Engineer: The target is an HTH marR-type domain-containing protein from the Brucella/Ochrobactrum group.

Target sequence: MTDIDYQVLAEWRYRSRRFMSFSATAAEAEGLPPQQHQALLAIKASGPDKLMTVSTLAERLVVAPHTATELTGRLVAAGLVARVVDLADRRRHTLELTIEAEHILERLSPVHLAEIRELAPKFIDVLIKLNKMANEPE

Starting minibinder: SELERLRDEFLRILRSRGNISPDQQESVEILINRYVAEIENGDSRLAAIYLRIVERFLARKGGEDNAEAIAILREMERRFDR

Folding the sequences together gives this model.
Amino acid sequence: MTDIDYQVLAEWRYRSRRFMSFSATAAEAEGLPPQQHQALLAIKASGPDKLMTVSTLAERLVVAPHTATELTGRLVAAGLVARVVDLADRRRHTLELTIEAEHILERLSPVHLAEIRELAPKFIDVLIKLNKMANEPE
Amino acid sequence: SELERLRDEFLRILRSRGNISPDQQESVEILINRYVAEIENGDSRLAAIYLRIVERFLARKGGEDNAEAIAILREMERRFDR
Repeated sequence: MTDIDYQVLAEWRYRSRRFMSFSATAAEAEGLPPQQHQALLAIKASGPDKLMTVSTLAERLVVAPHTATELTGRLVAAGLVARVVDLADRRRHTLELTIEAEHILERLSPVHLAEIRELAPKFIDVLIKLNKMANEPE
Repeated sequence: SELERLRDEFLRILRSRGNISPDQQESVEILINRYVAEIENGDSRLAAIYLRIVERFLARKGGEDNAEAIAILREMERRFDR
């Protein structure tokens, strides 16, 4: 481990923390706790070819099943998510966004993508320095 | 420019009030600088999104203490939002 290795690790953690703080600030403007925002995005991103169930949501959010169940309940009560009966299995429900949740994501997603685009070169620069003898400028 | 002067005054007032954390201050700085950049790029729709986020965040955090900063945001909107 070199001093540059520690700088890369620290920078990676710092930049990740900055993005998470930025995201939380933006979501708070919509009155949306970060975990609810993450859930809405996971449901939106699942697409038509994948079943978005509470179990799948728990996997995507890396939370316990009971946590995803409680989160889903809060999202349904808030009018942001609807449960839809799965035609193939009547005991299983899929999760869909309401129109209100779609509008929230339409407002939040552009600024998140812009911030990711700003951060990407900084991460790439740090990884290039780590990848080699650090003294390979062009 | 007058837009940059209003941004700088907004940031000065925001930093002098103790109502938000340093991490939140930095996030607000990112957002307001993006607003200025989008106004200069002519993207009034994206600019409005940035400004709305900053205003609503501050209003939710501590209404009266942030009222002066919010007033500057509304002046920026009035003068430059097309």

Analyst: All structures and effects here are computed predictions, so real binding may differ.

Engineer: What would you expect from Y50F, in the binder's helix 3?

Analyst: Expect much weaker binding. Tyr50 rests against the target's Val111, and the mutant has no reliable docked position. Phenylalanine keeps the ring, so that contact doesn't explain the loss.

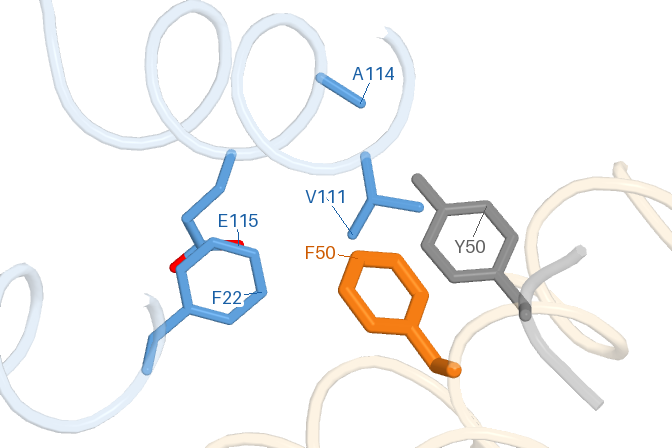
Y50F is shown near target Phe22, Val111 and Glu115, with the old side chain gray, the new one orange and target residues blue. Only one of the repeated predictions is pictured each time, with dashes for its possible hydrogen bonds; only those that persist from model to model count as bonds in the text.

Engineer: What would E26L/I30V/R34L, in helix 2, do to binding?

Analyst: It is predicted to weaken it greatly, leaving no convincing complex. Binder Glu26 and Arg34 form salt bridges with target Arg18 and Glu115, while Ile30 touches target Phe22. Leucines cannot pair with charges, which may matter, but no mutation is isolated.

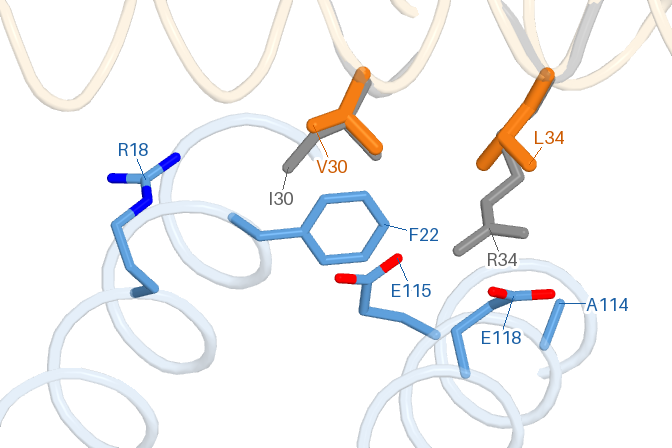
R34L and I30V are overlaid on the earlier design's pose, near target Arg18, Phe22 and Glu115.

Engineer: True or false: F57W/K61S, in helix 3, costs some binding.

Analyst: True, predicted binding falls, and placement becomes uncertain. Phe57 lies against target Thr25 and Glu28, and Lys61 pairs with that glutamate. The larger ring may fit poorly, or the lost charge may matter.

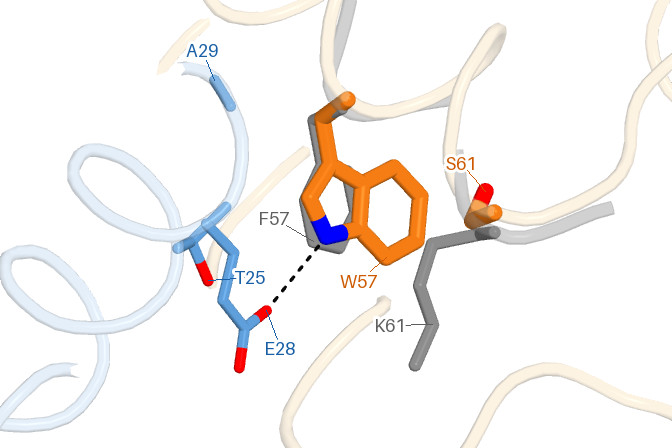
F57W/K61S is shown beside target Thr25, Glu28 and Ala29.

Engineer: True or false: E26M/R34H/F57L makes a weaker binder.

Analyst: True, it is modelled as weaker, with no dependable pose. It replaces the charged partners of target Arg18 and Glu115 and removes the ring over target Thr25. Any of these could contribute.

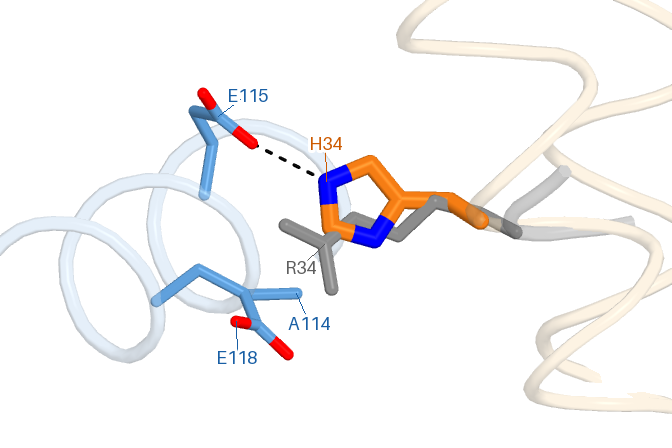
R34H appears with target Ala114, Glu115 and Glu118.

Engineer: Is R52G/F57R, in helix 3, favorable?

Analyst: No, it is predicted to be strongly unfavorable, with docking unresolved. Removing Arg52 should ease repulsion from target Arg107, but glycine can destabilize a helix, and Arg57 puts a charge where a ring was packing.

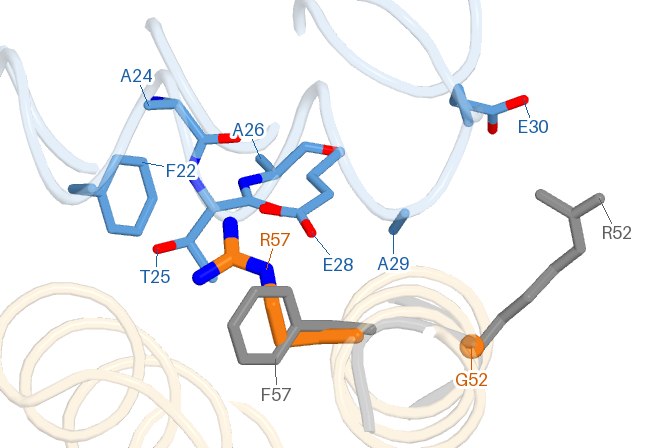
R52G/F57R is overlaid on the earlier design's pose, near target Thr25, Glu28 and Ala29.

Engineer: Relative to the baseline, would I30W raise or lower binding?

Analyst: Raise it, the prediction says, and this mutant becomes the baseline. Where Ile30 touches target Phe22, Trp30 lies against target Arg18 and hydrogen-bonds to Glu115, plausibly exploiting its broad ring and NH group. Binder Tyr50 also gains a hydrogen bond to Glu115, and binder Leu46 reaches target Ala114.

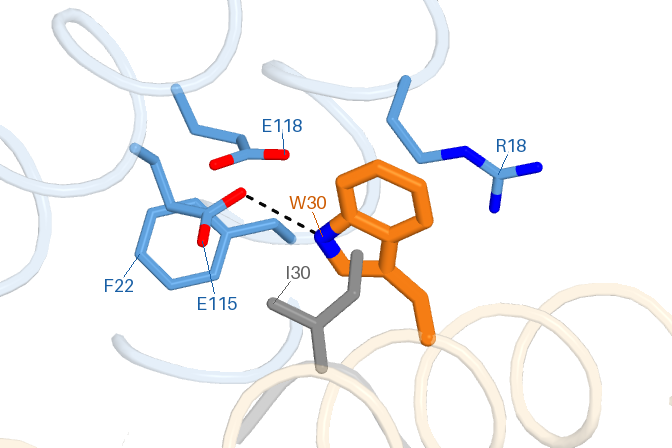
I30W is shown among target Arg18, Phe22, Glu115 and Glu118.

Engineer: What would you expect from R52D?

Analyst: Expect roughly unchanged binding, so the baseline stays. Neither residue contacts the target steadily here, which probably makes the charge reversal tolerable, although binder Arg56 loses its hydrogen bond to the backbone of target Ala29.

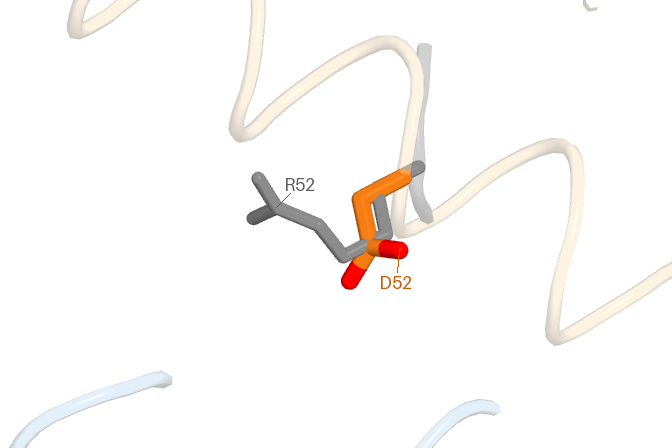
R52D is shown with no target residue close enough to draw.

Engineer: What would S27D/W30T/Y50F do, if anything?

Analyst: Weaken predicted binding. In helix 2, Asp27 hydrogen-bonds to target Ser21 and Thr25, as Ser27 does, and adds a salt bridge to Arg18. Thr30 settles against target Phe22. However, binder positions 30 and 50 both lose hydrogen bonds to target Glu115, which may outweigh the gains.

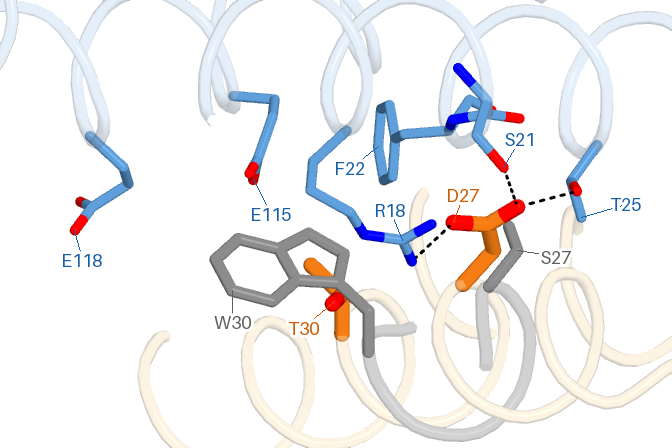
S27D and W30T appear with target Arg18, Ser21, Phe22, Thr25 and Glu115.

Engineer: True or false: S27D alone costs binding.

Analyst: True, the computed loss is large, with no trustworthy pose. Since Asp27 finds target partners in the previous mutant, it may be incompatible with bulky Trp30, one helical turn away.

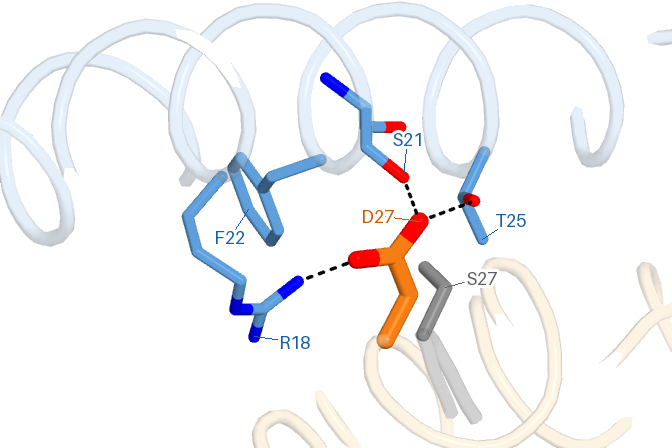
S27D is shown near target Arg18, Ser21, Phe22 and Thr25.

Engineer: True or false: S27D/W30T/L31M makes a weaker binder.

Analyst: False, it is predicted to be stronger and becomes the baseline. Asp27 again engages target Arg18, Ser21 and Thr25, and Thr30 meets target Phe22. Met31 keeps leucine's contacts with target Phe22 and Thr25 and extends to Ala26. Aspartate seems to suit a small neighbor at 30. The advantage over S27D/W30T/Y50F could come from the flexible methionine, from keeping Tyr50, or both.

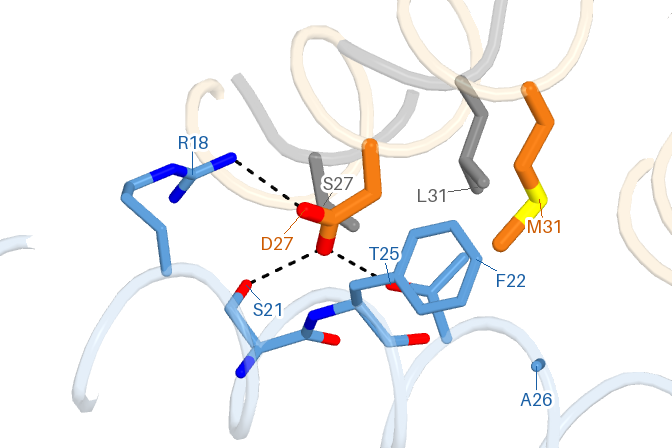
S27D and L31M appear with target Arg18, Ser21, Phe22, Thr25 and Ala26.

Engineer: Is D23Y/R34I, in helix 2, a favorable change?

Analyst: No, expect a steep loss, with no clear binding position. Asp23 and Arg34 form salt bridges with target Arg18 and Glu115, respectively. Uncharged replacements probably loosen both ends of this stretch of helix.

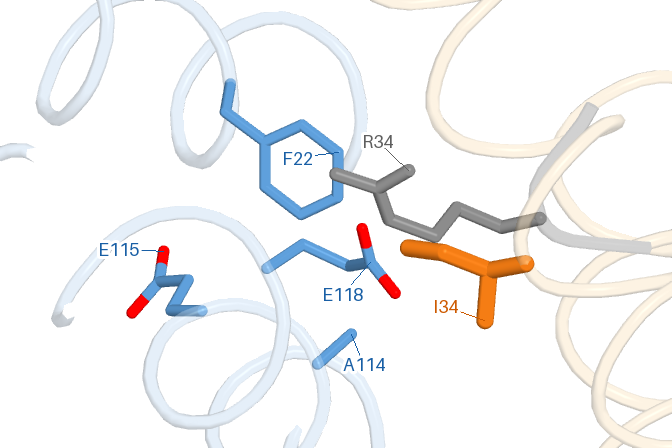
R34I is shown beside target Phe22, Glu115 and Glu118.

Engineer: Would R34K/Y50I raise or lower binding?

Analyst: Neither, in the model, so the baseline stands. Lys34 keeps the salt bridge to target Glu115 and also pairs with Glu118, suggesting that positive charge is what matters there. Ile50 covers target Val111 as tyrosine does, so the hydroxyl appears dispensable in this combination.

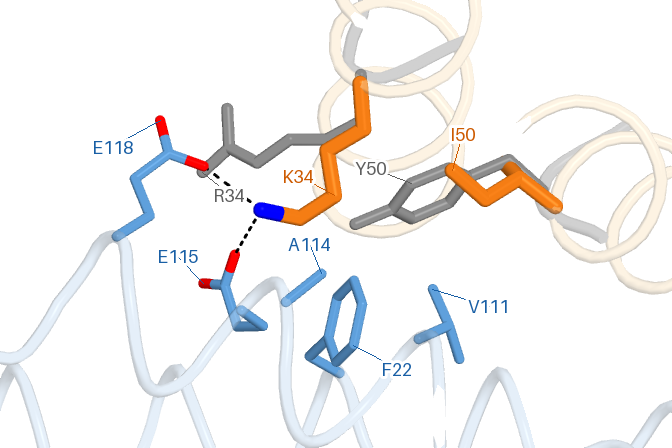
R34K/Y50I appears with target Phe22, Val111, Glu115 and Glu118.

Engineer: What would you expect from R34N/R56V?

Analyst: Expect far weaker binding, without a credible docked arrangement. Arg34 pairs with target Glu115, while Arg56, in helix 3, leans on target Ala29 and pairs with Glu30. Short, neutral side chains supply neither salt bridge, a likely cause, though their shares are unknown.

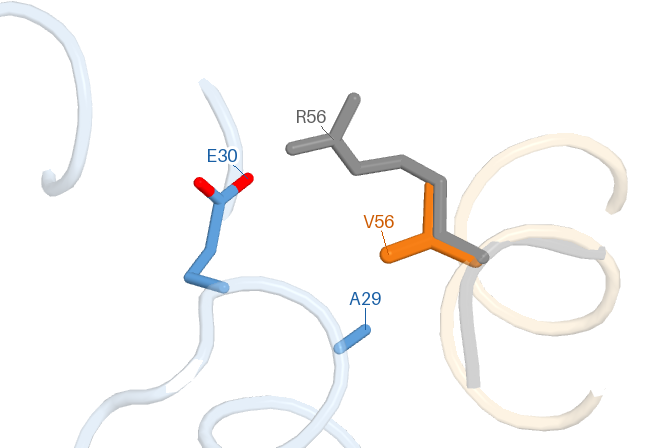
R56V is overlaid on the earlier design's pose, beside target Ala29 and Glu30.

Engineer: What would E38N/I49A do to binding?

Analyst: Strengthen it, by prediction, making this the baseline. Position 38, in helix 2, has no steady target contact either way. In helix 3, Ile49 sits against target Pro110 and Val111, whereas Ala49 only grazes Val111. Binder Leu46 gains target Val111 and Ala114, and binder Tyr50 gains target Phe22. The smaller residue may let its neighbors settle in, but neither mutation appears alone.

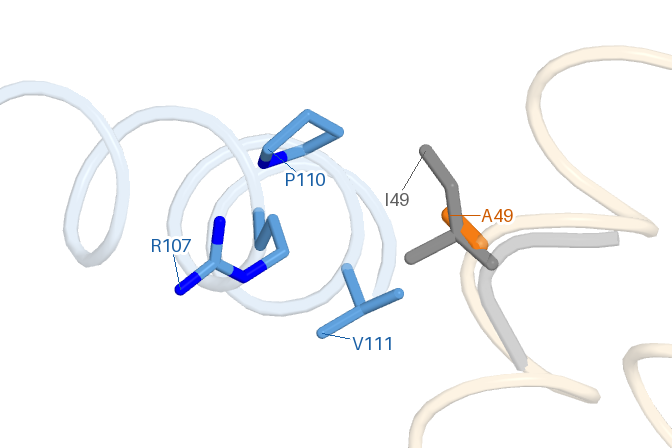
I49A is shown near target Arg107, Pro110 and Val111.

Engineer: True or false: Y35L/A37E/R45K costs binding.

Analyst: False, predicted binding is retained, and the baseline stays. None of the original residues, in helices 2 and 3, holds a steady target contact. Glu37 approaches the like-charged target Glu118, and binder Leu46 loses target Val111, apparently at little cost.

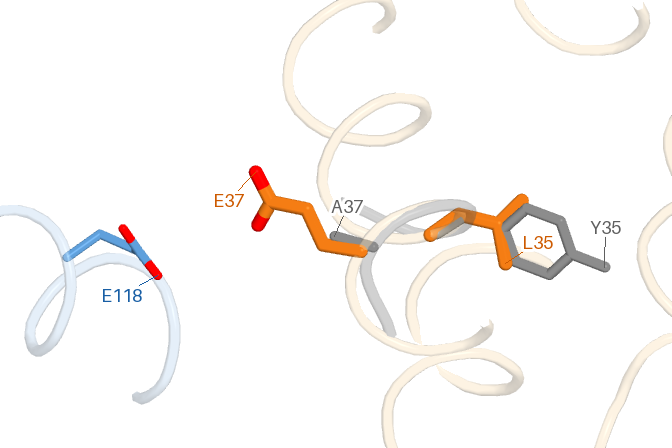
A37E and Y35L appear with target Glu118.

Engineer: True or false: S16R, in helix 1, makes a weaker binder.

Analyst: False, modelled binding barely shifts, and the mutation is not kept. Neither side chain engages the target steadily, which probably explains it.

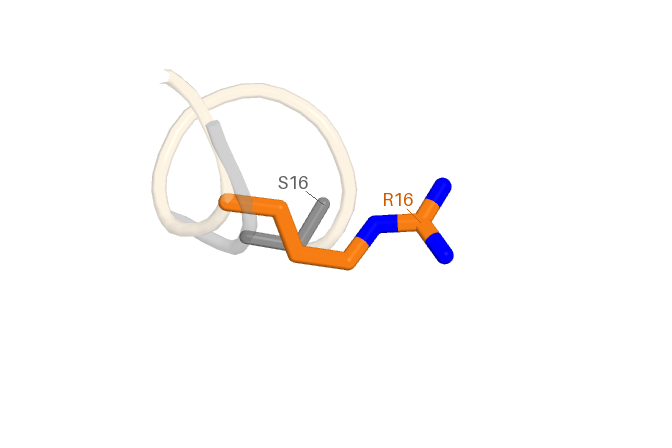
S16R is shown with no target residue near enough to draw.

Engineer: Which design is best overall?

Analyst: The one carrying S27D/I30T/L31M/E38N/I49A relative to the start, which it far surpasses in predicted binding, with a confidently modelled interface.

Its sequence: SELERLRDEFLRILRSRGNISPDQQEDVETMINRYVANIENGDSRLAAAYLRIVERFLARKGGEDNAEAIAILREMERRFDR

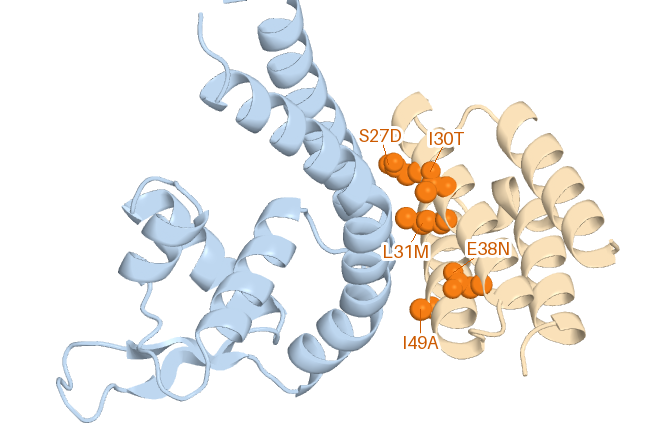
The final complex shows the target in pale blue and the binder in pale orange, with side chains that differ from the start as orange spheres.

Engineer: What does this target want from a binder?

Analyst: The predictions favor a nonpolar center surrounded by complementary charges. In the center, binder Thr30, Met31 and Tyr50 gather around target Phe22. Binder Leu46, Tyr50 and Ile53 cover target Val111, perhaps helped by a small residue at 49, and the binder's Phe57 ring spans target Thr25, Glu28 and Ala29.

Around that, acidic side chains at binder positions 23, 26 and 27 meet target Arg18, with Asp27 also hydrogen-bonding to target Ser21 and Thr25. Basic side chains at binder positions 34, 56 and 61 pair with target Glu115, Glu30 and Glu28, respectively.

The predictions argue against combining Asp27 with Trp30, and against phenylalanine at 50, although isoleucine there is tolerated alongside Lys34. They also favor keeping Phe57 and a positive charge at 34: every mutant lacking either fares worse, though always with other mutations present.